Mutational analysis of a nanobody designed against ClgR

ClgR is a bacterial transcriptional regulator that controls the expression of Clp protease genes. The site considered here is mostly helical, and combines a patch of hydrophobic side chains with a run of acidic and basic ones. Everything said below about structures and binding comes from computational prediction, not from measurement.

The target sequence is: MASLVREVIGEVLRGARTSQGRTLREVSDAARVSLGYLSEVERGRKEPSSELLNAICDALRVPLSEVLLDAGERMAREERAAHTATTIDASTKIVIPPVVSLAVA

The starting nanobody (VHH) sequence is: AVQLQASGGGFVQPGGSLRLSCAASGFTSDTYAMGWFRQAPGKEREFVSAIRWLLGSTYYADSVKGRFTISRDNSKNTVYLQMNSLRAEDTATYYCAANLRGSSSLYDPNSYAYWGQGTQVTVSS

Residues are numbered sequentially along each chain, not by an antibody scheme. In the starting model, the binder's CDR2 loop gathers around target Asp70: Arg52 forms a salt bridge with it, Ser57 and Tyr59 hydrogen-bond to it, and Leu55 lies against it and against target Val62, Glu66 and Val67. Tyr32 of CDR1 meets target Glu66, while Tyr107 of CDR3 meets target Glu73 and Arg77. Each design is made from, and compared with, the parent sequence, meaning the best one found so far.

The first design, Y32F, leaves predicted binding about the same and is not retained. Binder Tyr32 rests against target Glu66, whereas phenylalanine keeps no consistent contact. In this background, the hydroxyl and that contact appear to contribute little.

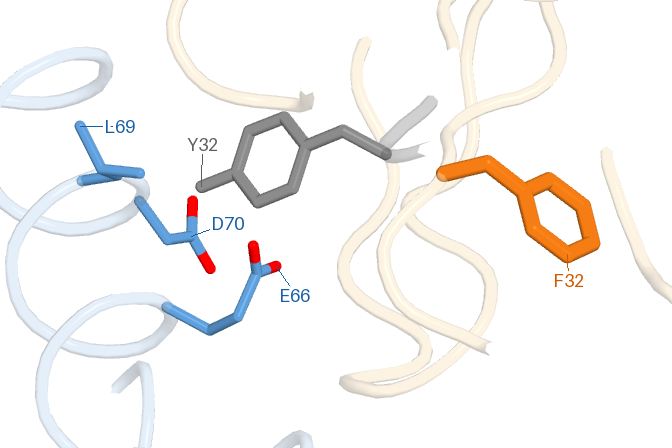
Y32F is shown with the old side chain in gray, the new one in orange, and target Glu66, Leu69 and Asp70 in blue. In every panel, a dashed line is a polar contact in that particular model; some don't hold up in repeat predictions, and the text doesn't count them.

The mutation S57F is predicted to impair binding. Binder Ser57 hydrogen-bonds to target Asp70 and Arg74, which a phenyl ring cannot do. The variant cannot be placed reliably on the target, so the loss of these bonds is only a plausible explanation.

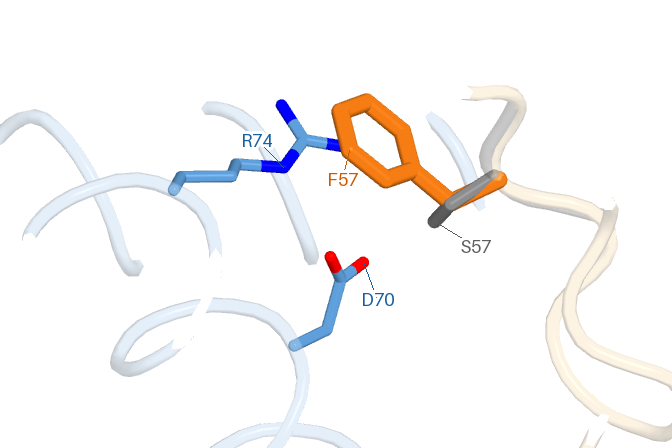
S57F is laid onto the parent's pose beside target Asp70 and Arg74.

With S57K, the modelled interaction gets weaker, and no dependable arrangement of the complex emerges. Lysine could in principle pair with target Asp70, but it is much longer than serine and may bring its positive charge too near target Arg74.

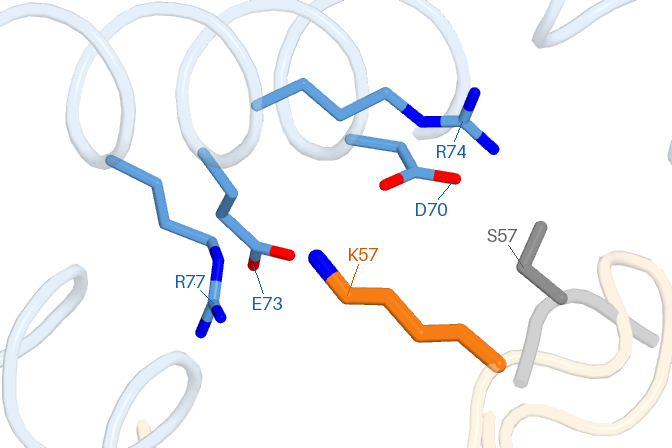
S57K is shown with target Asp70, Glu73, Arg74 and Arg77.

Elsewhere in CDR2, L54F is expected to reduce affinity. Binder Leu54 only grazes target Val62, Pro63 and Glu66. A larger side chain might seem a way to tighten this contact, but the variant's placement is uncertain, perhaps because a rigid ring fits poorly there.

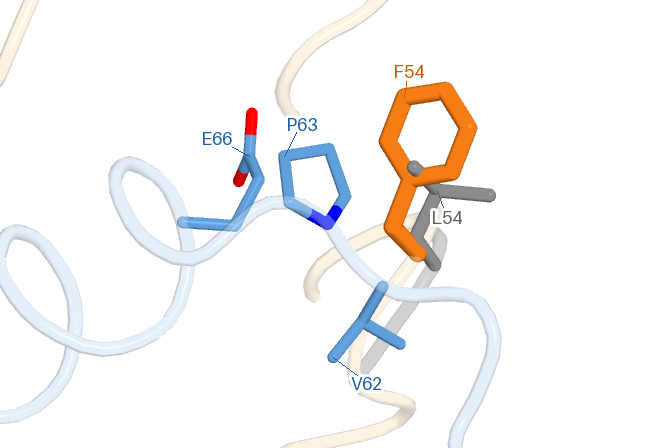
L54F is shown with target Val62, Pro63 and Glu66.

In CDR3, Y107E is predicted to improve binding, and this design becomes the parent sequence. Tyrosine lies against target Glu73 and Arg77 and hydrogen-bonds to the latter. Glutamate stays against Arg77 and forms salt bridges with both it and target Arg80, while binder Tyr59 also settles onto Arg77. Pairing with these arginines seems to outweigh the nearby like charge of Glu73.

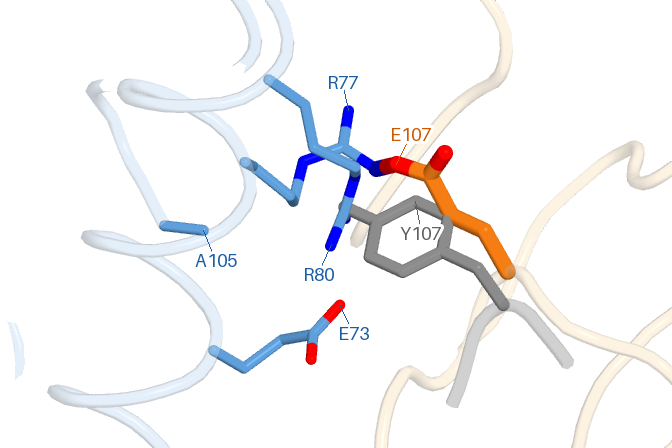
Y107E is shown with target Glu73, Arg77 and Arg80.

R101G makes no appreciable difference to expected affinity, so the parent sequence stands. Neither arginine nor glycine at this CDR3 position holds a lasting contact with the target, which may be why so large a side chain can be removed without cost.

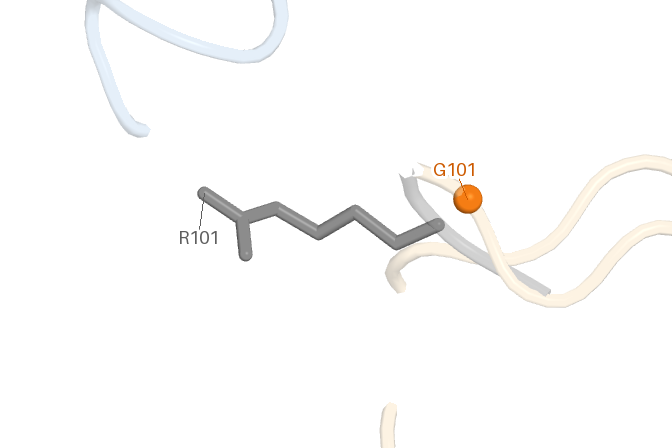
R101G is shown with the old binder laid onto the new pose and no target residue near enough to draw.

At the neighbouring position, G102D leaves the modelled interaction essentially unchanged and is set aside. Glycine has no regular partner on the target, whereas aspartate touches target Leu69. A carboxylate is a poor match for a hydrophobic side chain, so the added contact probably offers little.

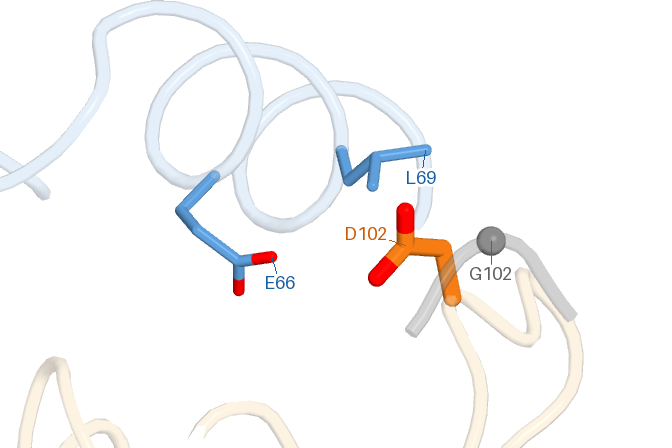
G102D is shown with target Glu66 and Leu69.

S57Y is predicted to impair binding severely. The serine that links target Asp70 and Arg74 is gone, and the complex has no trustworthy geometry. Tyrosine also has a hydroxyl, but carries it beyond a bulky ring, presumably too far out to serve the same purpose.

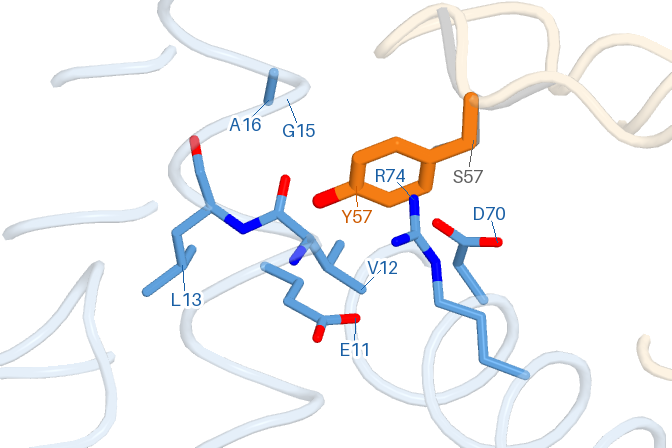
S57Y is laid onto the parent's pose, with target residues including Val12, Ala16, Asp70 and Arg74.

The modelled interaction gets weaker with L54S. In the current parent sequence, Leu54 sits against target Val62 and Pro63, while the serine variant finds no well-defined position. A small polar residue probably cannot replace this hydrophobic contact.

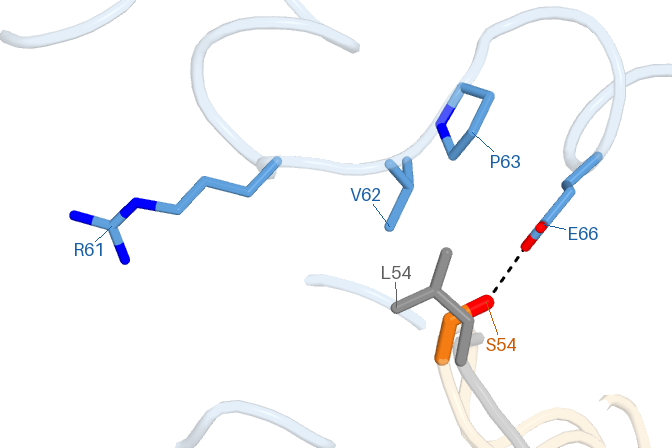
L54S is shown with target Arg61, Val62, Pro63 and Glu66.

The CDR2 mutation R52I is expected to enhance affinity, and it joins Y107E in the parent sequence. Isoleucine gives up the salt bridge to target Asp70 but remains in contact with that residue, and binder Tyr32 gains a contact with target Leu69. One interpretation is that a compact hydrophobic side chain lets the neighbouring surfaces fit better, which here is worth more than the charge pair.

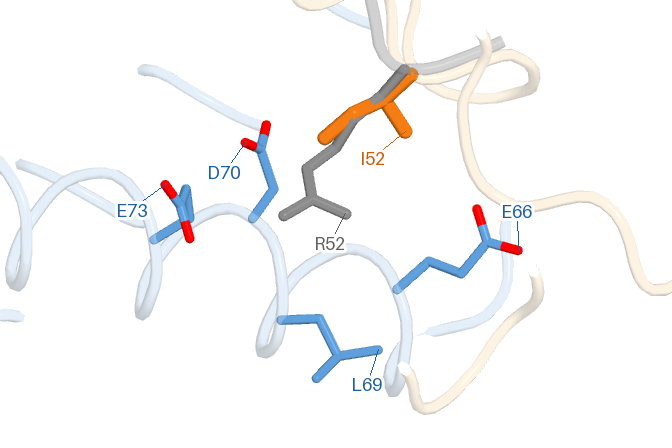
R52I is shown with target Glu66, Leu69, Asp70 and Glu73.

The combination L54T+R101K has little effect on predicted binding and is not carried forward. Binder position 54 exchanges leucine's contact with target Pro63 for threonine's with Val62. Lys101 lies against target Glu66 and forms a salt bridge with it, where arginine made only slight contact. This design alone cannot distinguish two neutral mutations from two that cancel.

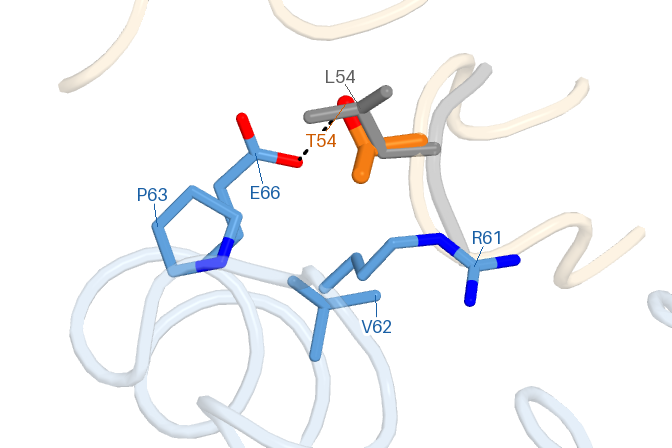
L54T is shown with target Arg61, Val62, Pro63 and Glu66.

With Y32R+L54S, the modelled interaction gets much weaker. In the parent sequence, Tyr32 now rests on target Glu66 and Leu69 and hydrogen-bonds to the backbone of Asp70, but arginine merely skims these residues and Glu73. Binder Ser54 loses target Pro63 and only brushes Val62 and Glu66. L54S was already unfavorable in an earlier background, so the loss cannot be assigned to Y32R alone.

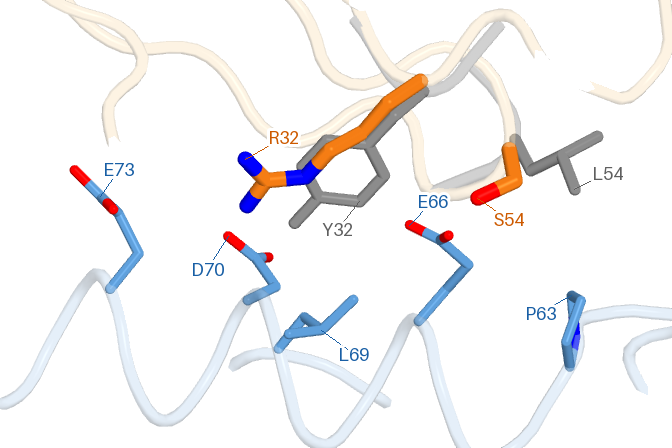
Y32R+L54S is shown with target Pro63, Glu66, Leu69, Asp70 and Glu73.

On its own, R101K leaves expected affinity much as it is, and the parent sequence is kept. Lysine again turns a marginal contact with target Glu66 into a salt bridge, perhaps one too exposed to water to add much. The result also suggests that L54T was close to neutral when paired with it.

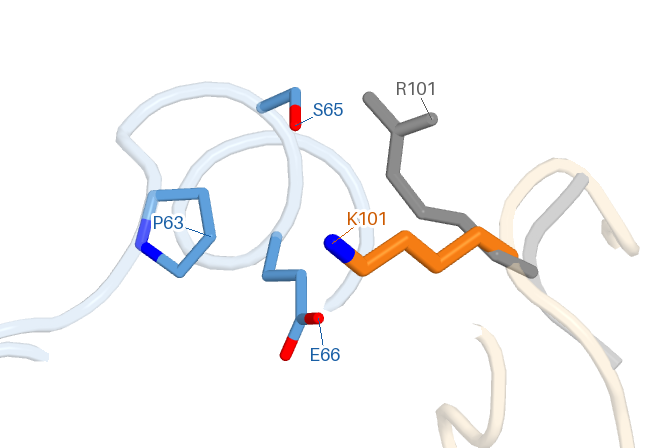
R101K is shown with target Pro63, Ser65 and Glu66.

Y32N is expected to reduce affinity sharply. Asparagine makes only a glancing contact with target Glu66, losing tyrosine's contact with Leu69 and its hydrogen bond to the Asp70 backbone. The amide can form hydrogen bonds, but appears to lack the reach and surface of the ring.

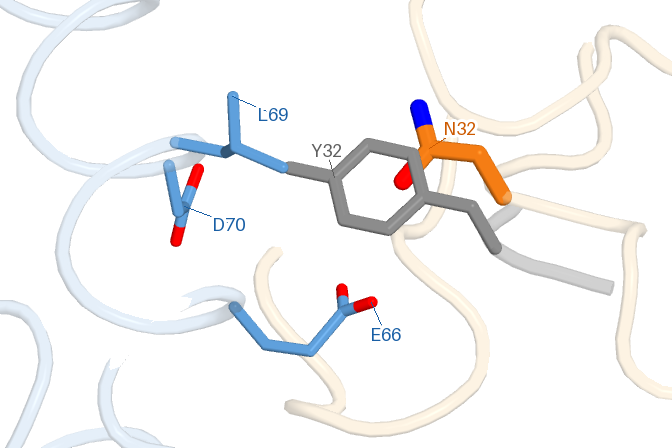
Y32N is shown with target Glu66, Leu69 and Asp70.

Near the start of CDR3, N99F is predicted to impair binding greatly. Neither asparagine nor phenylalanine consistently touches the target, so the contacts do not explain the result. An effect on the shape of the loop is possible.

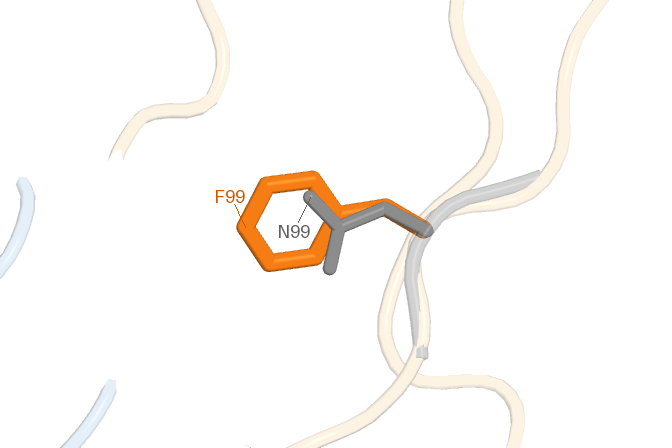
N99F is shown with the old binder laid onto the new pose and no target residue within drawing range.

Y32E makes the modelled interaction far weaker, and the binder's position becomes uncertain. The mutation removes the ring that lies on target Glu66 and Leu69, and probably adds repulsion from the acidic Glu66 and Asp70.

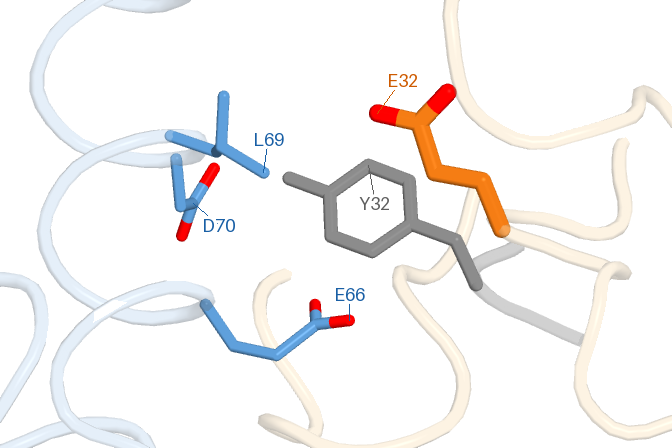
Y32E is shown with target Glu66, Leu69 and Asp70.

Y32K, which puts the opposite charge there, is also expected to reduce affinity greatly. Despite the acidic residues nearby, lysine holds no stable contact, and added packing of binder Glu107 against target Arg77 does not compensate. Since both charges and a neutral amide fare badly, the common cause is likely the loss of tyrosine's aromatic side chain.

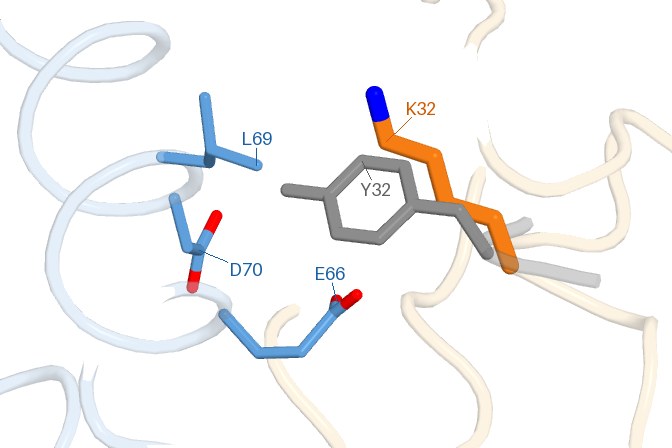
Y32K is shown with target Glu66, Leu69 and Asp70.

Back in CDR2, S57H is predicted to impair binding severely. Histidine is capable of hydrogen bonding, yet no reliable model shows it taking over serine's bonds to target Asp70 and Arg74. As with phenylalanine, lysine and tyrosine, its size may be the obstacle.

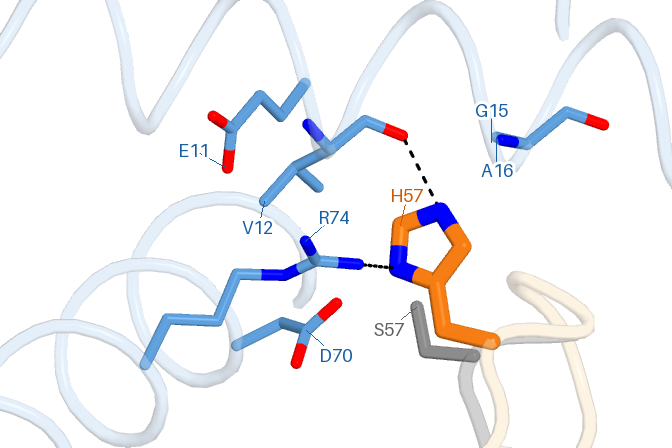
S57H is shown with target residues including Val12, Ala16, Asp70 and Arg74.

With S57D+S104Y, the modelled interaction gets stronger, and both mutations enter the parent sequence. Binder Asp57 replaces serine's hydrogen bonds with a salt bridge to target Arg74, and lies against Asp70 despite their like charges. In CDR3, Ser104 scarcely reaches target Glu73, whereas Tyr104 rests on target Leu69.

The surrounding contacts also shift. Binder Arg101 now lies against target Glu66, while binder Tyr32 and Leu55 lose their contacts with target Leu69 and Glu66 respectively, and the backbone of binder Tyr60 loses a hydrogen bond to target Arg77. The gain may come from the new charge pair, the new aromatic contact or both, since neither mutation is examined alone.

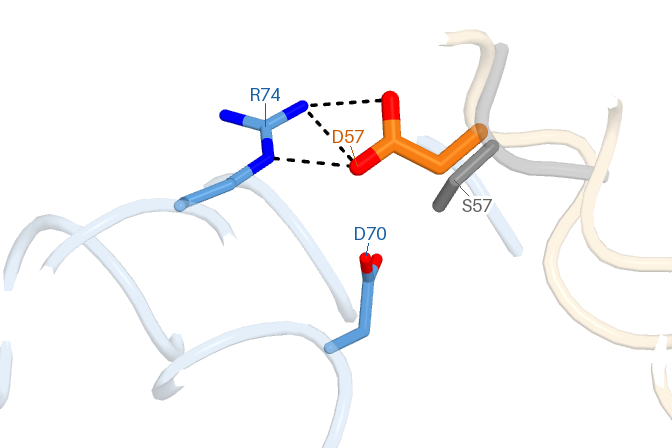
S57D is shown with target Asp70 and Arg74.

The best design overall is therefore R52I+S57D+S104Y+Y107E. Its interface is modelled with confidence, and it is predicted to bind far better than the starting nanobody.

Its sequence is: AVQLQASGGGFVQPGGSLRLSCAASGFTSDTYAMGWFRQAPGKEREFVSAIIWLLGDTYYADSVKGRFTISRDNSKNTVYLQMNSLRAEDTATYYCAANLRGSYSLEDPNSYAYWGQGTQVTVSS

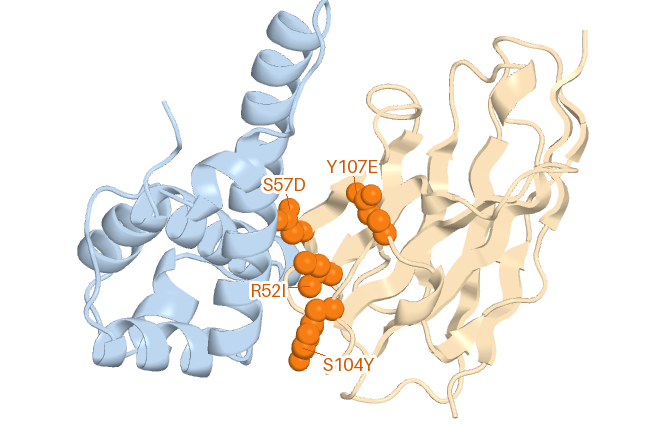
The whole final complex is shown with the target in pale blue, the binder in pale orange and the side chains that differ from the start as orange spheres.

Taken together, the predictions favor a binder that surrounds target Asp70 with close packing and hydrogen bonds. Isoleucine at binder position 52 is preferred to an arginine that pairs with its charge. Binder Leu55 spans Asp70 and the hydrophobic patch of target Val12, Val62 and Val67, binder Tyr59 hydrogen-bonds to Asp70 and lies along Glu73, Arg74 and Arg77, and binder Leu106 also meets Glu73. These three binder residues were never varied, so their roles are inferred from structure alone.

Toward the target's arginines, the models favor acidic side chains: Glu107 facing target Arg77, and the short Asp57 facing target Arg74, the latter supported only together with Tyr104 on target Leu69. On the other side of the site, they favor an aromatic residue at binder position 32 near target Glu66, and leucine at position 54 against target Pro63, with threonine apparently tolerated. Changes at binder positions 101 and 102 make little difference, even when they add a contact. The predictions argue against long or ring-bearing side chains at 57, charged or small polar residues at 32, phenylalanine or serine at 54, and phenylalanine at 99.